An antibody Fv against an actinomycete RING-type domain

The starting design is an antibody Fv whose VH and VL both rest on the target, a RING-type domain-containing protein from Actinomycetes. All structures and outcomes here are computed, so each change in binding is a prediction rather than a measurement.

Target: MGYGYYTVITRDGREIEAGYLVSAECDRSACEVTIDRGLDALCGETPGGDEYGCGRYFCDTDLFILPCGHQVCGRCRHRHQC

Starting design: VH: EVQLVESGGGLVQPKGSLKLSCAASGFTFEYISMNWVRQAPGKGLEWVARIFNPFYNYVTYYADSVKDRFTISRDDSQSMLYLQMNNLKTEDTAMYYCVRHYLPYWGQGTSVTVSS VL: DIQMTQSPASLSASVGETVTITCRASGNVGRRVAWFQQKQGKSPQLLVYNADNRLDGVPSRFSGSGSGTQYSLKINSLQPEDFGSYYCQHSYSPVYTFGGGTKLEIK

This is the structural model for those sequences.
Amino acid sequence: MGYGYYTVITRDGREIEAGYLVSAECDRSACEVTIDRGLDALCGETPGGDEYGCGRYFCDTDLFILPCGHQVCGRCRHRHQC
Amino acid sequence: EVQLVESGGGLVQPKGSLKLSCAASGFTFEYISMNWVRQAPGKGLEWVARIFNPFYNYVTYYADSVKDRFTISRDDSQSMLYLQMNNLKTEDTAMYYCVRHYLPYWGQGTSVTVSS
Amino acid sequence: DIQMTQSPASLSASVGETVTITCRASGNVGRRVAWFQQKQGKSPQLLVYNADNRLDGVPSRFSGSGSGTQYSLKINSLQPEDFGSYYCQHSYSPVYTFGGGTKLEIK
Repeated sequence: MGYGYYTVITRDGREIEAGYLVSAECDRSACEVTIDRGLDALCGETPGGDEYGCGRYFCDTDLFILPCGHQVCGRCRHRHQC
Repeated sequence: EVQLVESGGGLVQPKGSLKLSCAASGFTFEYISMNWVRQAPGKGLEWVARIFNPFYNYVTYYADSVKDRFTISRDDSQSMLYLQMNNLKTEDTAMYYCVRHYLPYWGQGTSVTVSS
Repeated sequence: DIQMTQSPASLSASVGETVTITCRASGNVGRRVAWFQQKQGKSPQLLVYNADNRLDGVPSRFSGSGSGTQYSLKINSLQPEDFGSYYCQHSYSPVYTFGGGTKLEIK
């Protein structure tokens, strides 16, 4: 079955539901696009955040591949040096 | 700089086995889901297998054409990706590429020929 | 699995022409469609991701578009270095699929 559903404790202590079976709105403020919270929607490499991204989930129009090969949201794109 | 270097290809007989390796450098390997993609001579690209990072408990996925014959694995301490190929068939003849998640970085490939 | 049907399979064009390659998905892919270029003897290179986002360093003459099940890569004003093979690919699920490819040749 794989891991289509799981919960994550974020760095700021929030519990979120994630996985390919989890539908939710894009995490960009004011965006109402519904997405699946799979790996392809993740900012950075780790749900809940890491050194590359915030670990939230975004629609296709708010995700960007940096020169170093990590996919990040627009906000993290501005912050990230790679 | 990101580098992916495949090795372990060669000539092998049908029903034989071969293990491919990919050495990764220039990034934090254990954060990254990894893929194998192959290309038969004169043919298009075919995704073969994917292994997730430890956060996803190393979950694996396979193309139907290789399921139950191929096993993808990784060693994060050595930054290595592997593909164990068993019960090989002539249609498995291809260049095999090691590819990072999101597919922006590909290795140079290692050639596998399955022939009598 | 979602299949990607790519057309045309081959295409002849002259330097300076504009060409369009299309890809149809057999189901919803959420605009998680990428386009790759492969020059003869080389590894594939990512050009466009998420339907229309051009990877940094890719010339602006390459543009992607599409939604739903229909996606396109357009190459304006072909240059000599643009000849080679092109592939679409979806990443909507943990199982990926490539289109069959388009060989772009000089006329």

Numbering runs sequentially along each chain. Binder residues are marked VH or VL, and unmarked residues are the target's.

VH CDR2 lies against Tyr3, Tyr6, Leu39, Thr46 and Pro47, while CDR1 meets Glu45, Glu51 and Tyr52. VH CDR3 spans Leu39 and the stretch from Pro67 to Gln71. VL CDR1 sets arginines against Asp40 and Asp60, and VL CDR2, with framework residue VL Tyr49, follows the strand from Leu63 to Ile65. Each design is compared with the incumbent, the best so far.

1. True or false: relative to the start, VH Y102T with VL N53K is predicted to favor binding. True. VH Tyr102 hydrogen-bonds to the Leu39 backbone and packs against Gln71, whereas the smaller threonine bonds to the Gly69 backbone. VL Lys53 trades the asparagine's bond to the Leu63 backbone for bonds to the Asp60 and Thr61 backbone, and lies along Leu63 and Phe64. Lysine's reach plausibly helps, though the swaps share the credit. Both carry forward.

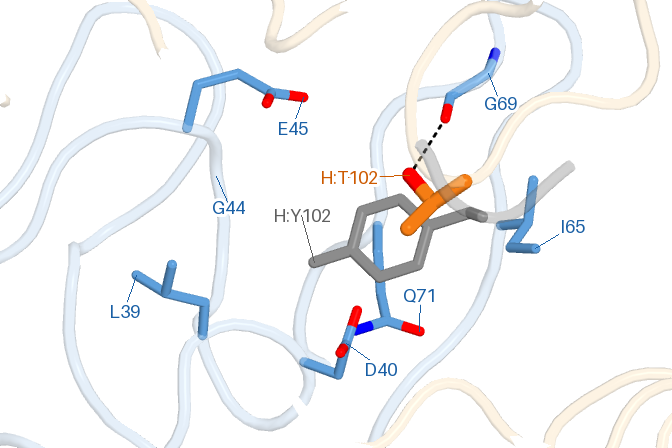
VH Y102T near target Leu39, Gly69 and Gln71, with the old side chain gray, the new one orange and target residues blue. These views use one predicted model apiece and draw its polar contacts as dashes; some don't hold up in repeat predictions, and the text doesn't count them.

2. How does VH Y31S with VH L103W look for binding? Promising: predicted binding improves. VH Ser31 gives up the tyrosine's packing against Glu51 and Tyr52, and VH Trp103 has no lasting contact where leucine met Gly69. Any gain may be indirect: VL Asn50 now hydrogen-bonds to the Leu63 backbone and VL Tyr96 to Asp40, although other contacts lapse. This becomes the incumbent.

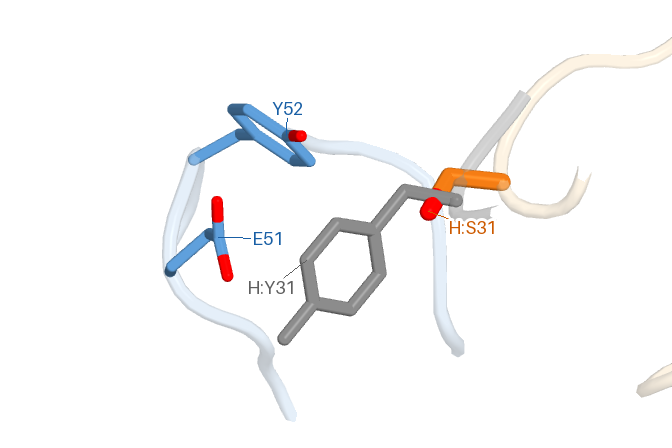
VH Y31S beside target Glu51 and Tyr52.

3. Is predicted binding increased, decreased or unchanged by VH I32Q with VL Y49F? Greatly decreased, and the model cannot place the binder reliably. In the incumbent, VH Ile32 leans on Glu45, while VL Tyr49 covers Phe64 and Ile65 and bonds to the Ile65 backbone. Phenylalanine lacks the hydroxyl for that bond, a plausible cause, but the glutamine may also contribute.

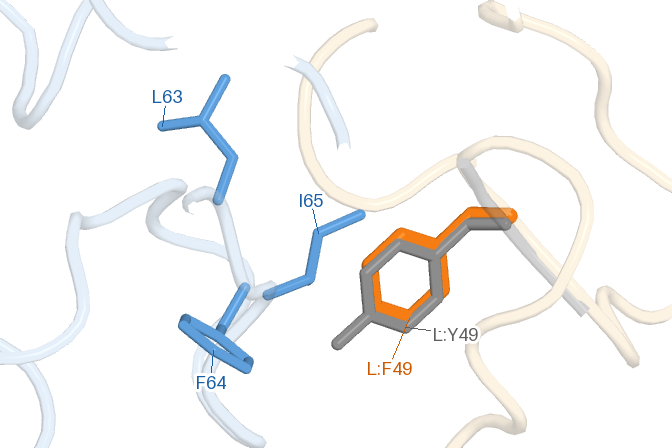
VL Y49F beside target Leu63, Phe64 and Ile65.

4. Do VH T28N and VH Y56P make a better or a worse binder? A worse one, by prediction. VH Asn28 loses the threonine's hydrogen bond to Tyr52. VH Tyr56 nestles among Tyr3, Tyr6, Leu39 and Pro47, but proline retains only Tyr3, and VH His101 leaves Leu39. Uncovering this greasy patch is probably costly.

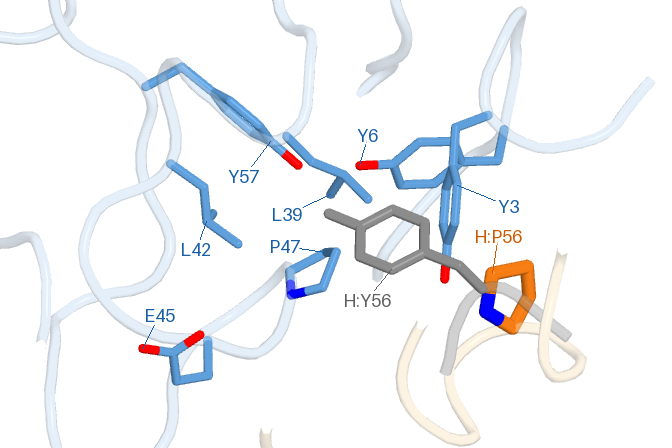
VH Y56P among target Tyr3, Tyr6, Leu39 and Pro47.

5. Does the variant with VH N57Y and VL Y96N lose affinity? No, predicted affinity is about preserved. VH Tyr57 exchanges the asparagine's bond to Tyr3 for packing against Tyr6 and a bond to the Thr7 backbone. VL Asn96 drops the tyrosine's hold on Asp40, while VL Arg32 settles against that residue. Gains may offset losses, and the incumbent stays.

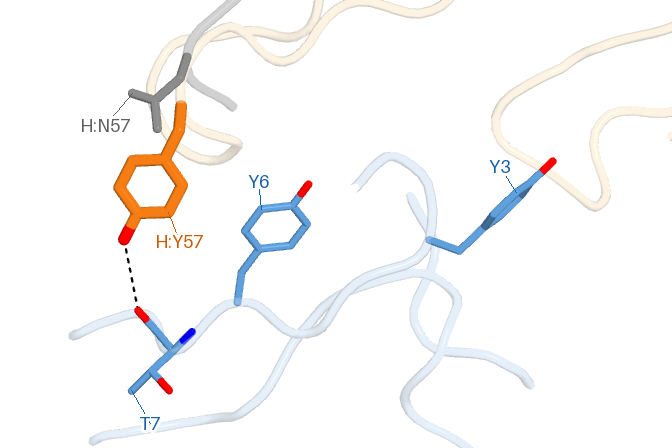
VH N57Y near target Tyr3, Tyr6 and Thr7.

6. Is the variant with VH Y56I and VH H101T a stronger binder? No, it is predicted to be weaker. VH Ile56 only grazes Leu39, abandoning the rest of the tyrosine's patch, and VH Thr101 loses the histidine's packing on Leu39. These branched side chains seem too short to replace the rings.

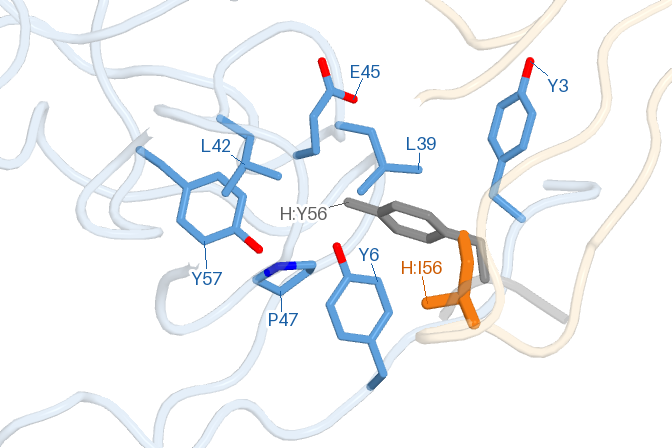
VH Y56I among target Tyr3, Tyr6, Leu39 and Pro47.

7. True or false: VL S91T with VL S93T would favor binding. False; the pair is predicted to disfavor it. VL Thr91 skims Asp40 just as serine does. VL Thr93 packs against Tyr3 instead of brushing Tyr20 and Asp40, and VL Tyr92 gains Asp36. These contacts do not explain the decline.

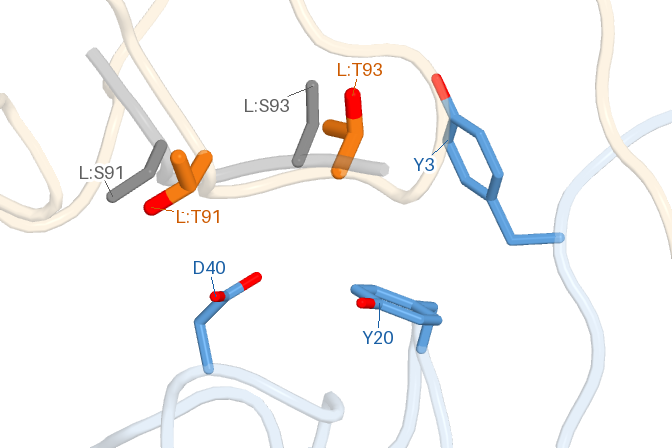
VL S91T and VL S93T near target Tyr3, Tyr20 and Asp40.

8. How does VL D56S with VL Y96I look? Unremarkable, with modelled binding about unchanged. VL position 56 hardly reaches Pro67 either way. VL Ile96 loses the tyrosine's bond and packing with Asp40, and VL Arg32 again moves against it. That tyrosine appears dispensable here, but the incumbent remains.

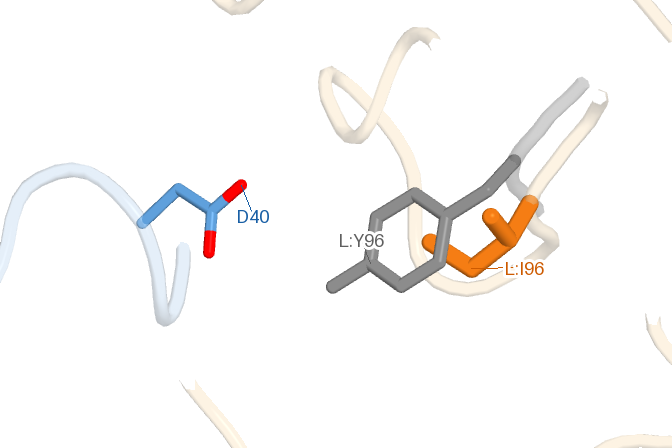
VL Y96I beside target Asp40.

9. How should the predicted effect of VL N50A with VL Y92G be classified? As a large decrease, with no trustworthy arrangement of the complex. In the incumbent, VL Asn50 packs against Asp60 and bonds to Gln71 and the Leu63 backbone, bonds an alanine side chain cannot make. VL Tyr92 has little contact with Asp36, though glycine could loosen its loop.

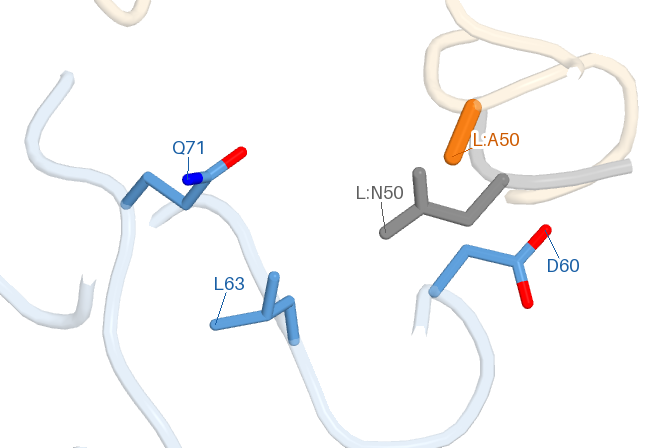
VL N50A near target Asp60, Leu63 and Gln71.

10. Would VH F52D with VL S93N give a better or a worse binder? A better one, the model predicts. VH Asp52 surrenders most of the phenylalanine's packing on Tyr20 and Leu39, but VH Arg50 now bonds to Tyr20 and packs against Leu39, perhaps using the vacated room. VL Asn93 rests on Tyr20, which serine only brushes. VH Tyr56 adds Leu42, while VH Phe55 and VH Tyr105 lose some packing. Both swaps join the incumbent.

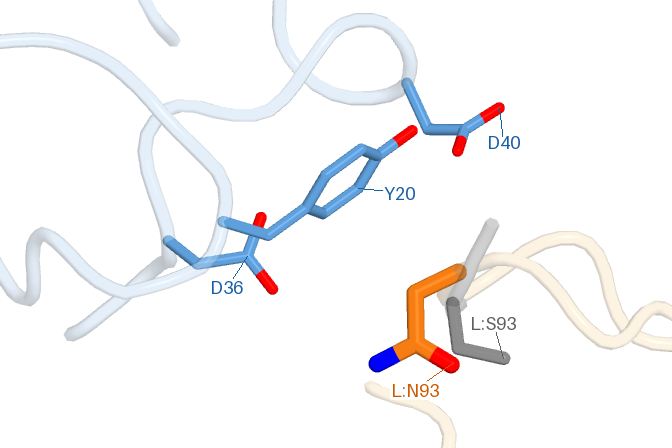
VL S93N near target Tyr20, Asp36 and Asp40.

11. Do VH P104L and VL R32Y cost affinity? Yes, computed affinity falls. VH Leu104 gains packing on Pro67 and Gly69, where proline contributes little. VL Tyr32 keeps the arginine's bond to the Phe58 backbone but shifts from Asp40 and Ala41 toward Asp60. VH Arg50 and VH His101 also lose their polar links to Asp40, which may outweigh the new packing.

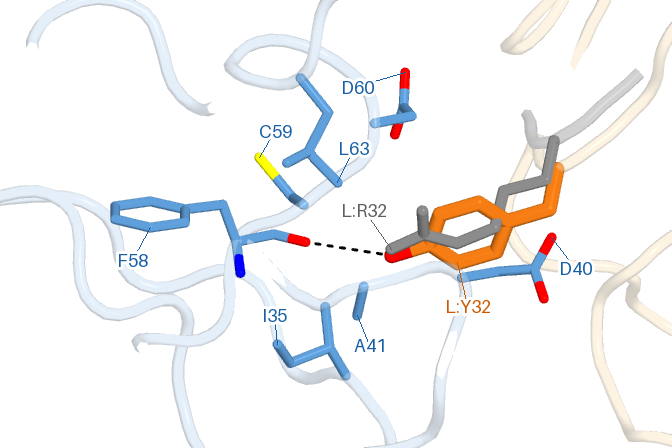
VL R32Y near target Asp40, Ala41, Phe58 and Asp60.

12. Is the design with VH N53Q and VH F55L a stronger binder? No, it is predicted to be far weaker. VH Gln53 keeps the bond to the Glu45 backbone, and VH Leu55 still meets Thr46, so local contacts do not explain the drop. Elsewhere, VH Arg50 leaves Leu39, VH Tyr56 leaves Leu42 and VL Arg32 loses its Asp40 backbone bond, suggesting a shifted fit.

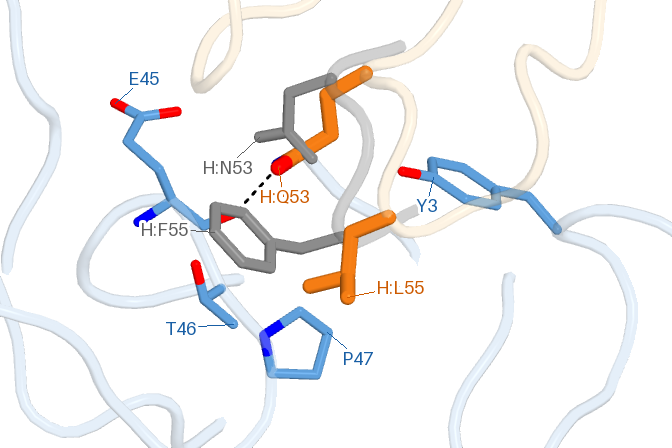
VH N53Q and VH F55L near target Glu45, Thr46 and Pro47.

13. True or false: VH F55S with VL R32P would favor binding. False; predicted binding suffers. VH Ser55 touches Pro47 instead of Thr46. VL Pro32 packs against Asp60 but cannot donate the arginine's bonds to the Asp40 and Phe58 backbone, a likely cost. VL Arg31 and VH Tyr56 find new partners, apparently without making up the loss.

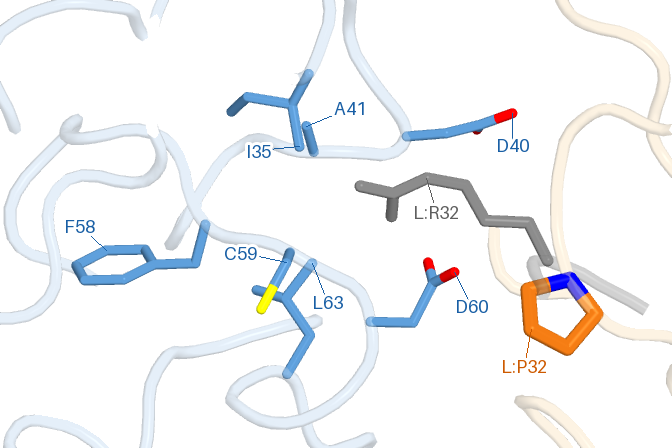
VL R32P near target Asp40, Ala41, Phe58 and Asp60.

14. How does VH Y56R with VL Y49W look? Very poor: predicted binding deteriorates sharply, and the binder's placement is uncertain. Arginine would put a charge where VH Tyr56 contacts Tyr6, Leu39, Leu42 and Pro47. Tryptophan would put a larger ring, with no hydroxyl, against Phe64 and Ile65. Either could be responsible.

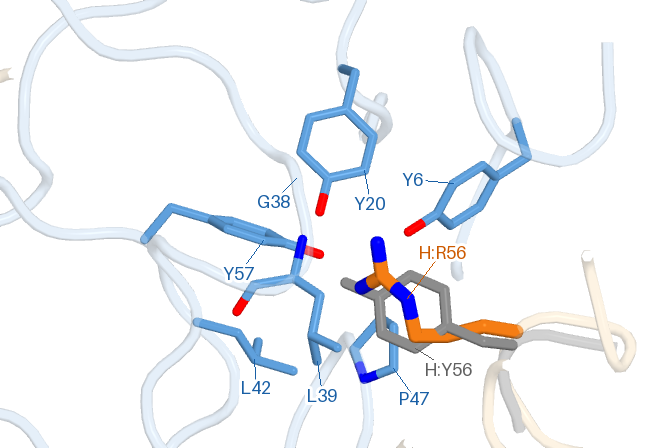
VH Y56R, laid onto the earlier design's pose, near target Tyr6, Leu39, Leu42 and Pro47.

15. Is predicted binding increased, decreased or unchanged by VH S31R with VH H101N? Decreased. Where serine makes little contact, VH Arg31 packs against Glu45 and forms salt bridges with Asp50 and Glu51. However, VH Asn101 loses the histidine's hold on Leu39 and Asp40, and VH Arg50 releases both as well. Salt bridges at the rim seem a poor exchange for these central contacts.

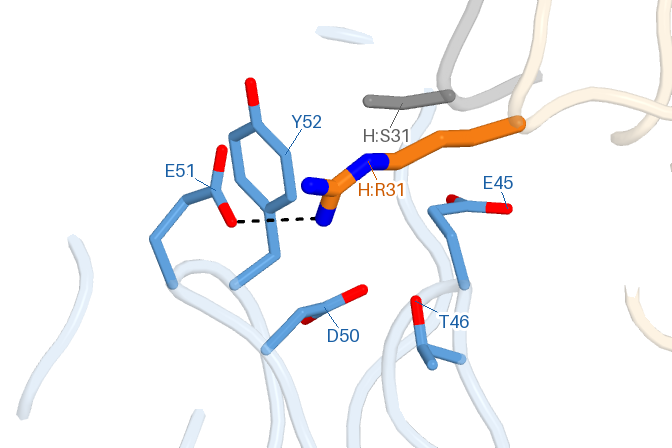
VH S31R near target Glu45, Asp50 and Glu51.

16. Do VL Y49W and VL Y92N make a better or a worse binder? A much worse one, by prediction. VL Trp49 still packs against Ile65 but loses Phe64 and the backbone bond. VL Asn50 loses its bonds to the Asp60 and Leu63 backbone, and VL Arg32 its bond to Phe58. VL Asn92 forfeits only faint contacts, so the tryptophan is the likelier cause.

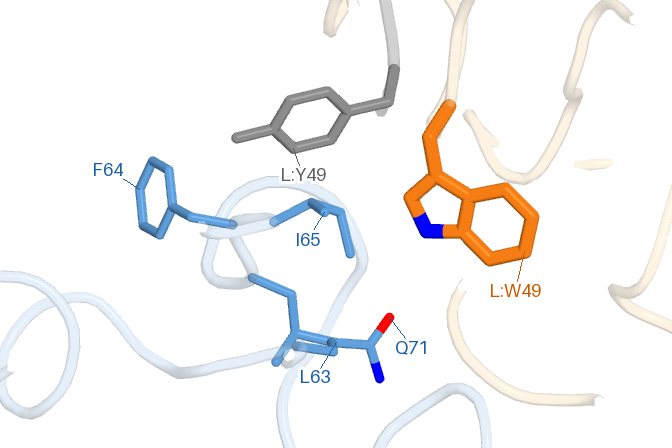
VL Y49W near target Leu63, Phe64, Ile65 and Gln71.

17. Does the variant with VL R32Y and VL Y49G lose affinity? Yes, the predicted loss is large, and no dependable placement emerges. Glycine removes the ring and hydroxyl that meet Phe64 and Ile65, while tyrosine removes the positive charge beside Asp40. Disturbing both sites probably leaves VL poorly anchored.

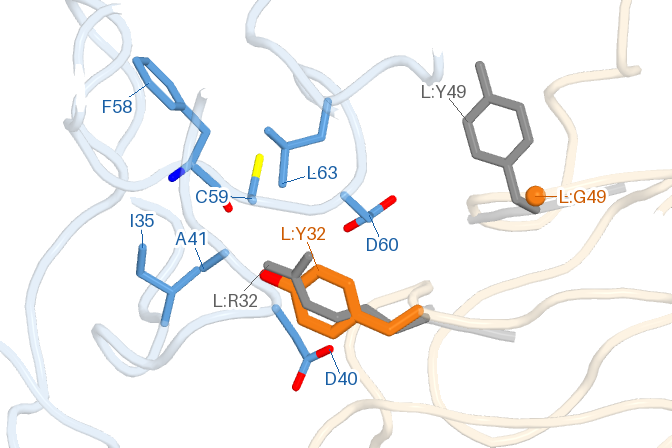
VL R32Y and VL Y49G, laid onto the earlier design's pose, with target Asp40, Phe58, Asp60 and Leu63.

The best overall is design 10, carrying VH Y31S, F52D, Y102T and L103W with VL N53K and S93N. It is predicted to bind far better than the start, with a confidently modelled interface.

Final design: VH: EVQLVESGGGLVQPKGSLKLSCAASGFTFESISMNWVRQAPGKGLEWVARIDNPFYNYVTYYADSVKDRFTISRDDSQSMLYLQMNNLKTEDTAMYYCVRHTWPYWGQGTSVTVSS VL: DIQMTQSPASLSASVGETVTITCRASGNVGRRVAWFQQKQGKSPQLLVYNADKRLDGVPSRFSGSGSGTQYSLKINSLQPEDFGSYYCQHSYNPVYTFGGGTKLEIK

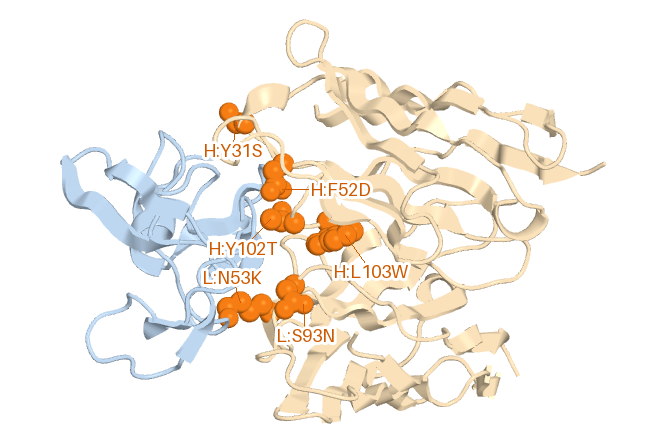
The final complex, with the target pale blue, the binder pale orange and side chains that differ from the start as orange spheres.

What does this target want from a binder? Since every swap comes paired, preferences at single positions are inferences. The predictions favor hydrogen bonds to the target's exposed backbone: VL Tyr49 at Ile65, with its ring over Phe64; polar VL Asn50 and long VL Lys53 between Asp60 and Leu63; and compact VH Thr102 at Gly69. They favor an aromatic VH Tyr56 in the patch around Tyr6 and Leu39, with VH Phe55 alongside. Around Asp40 they favor positive or hydrogen-bond-donating side chains, namely VH Arg50, VH His101 and VL Arg32, while VL Arg31 pairs with Asp60.

Small side chains are acceptable at VH 31 and VH 52, and VL 96 appears tolerant. The predictions argue against replacing VL Tyr49, even with another aromatic, against stripping the rings from VH 55, 56 or 101, and against gaining contacts at the rim at the expense of Leu39 and Asp40.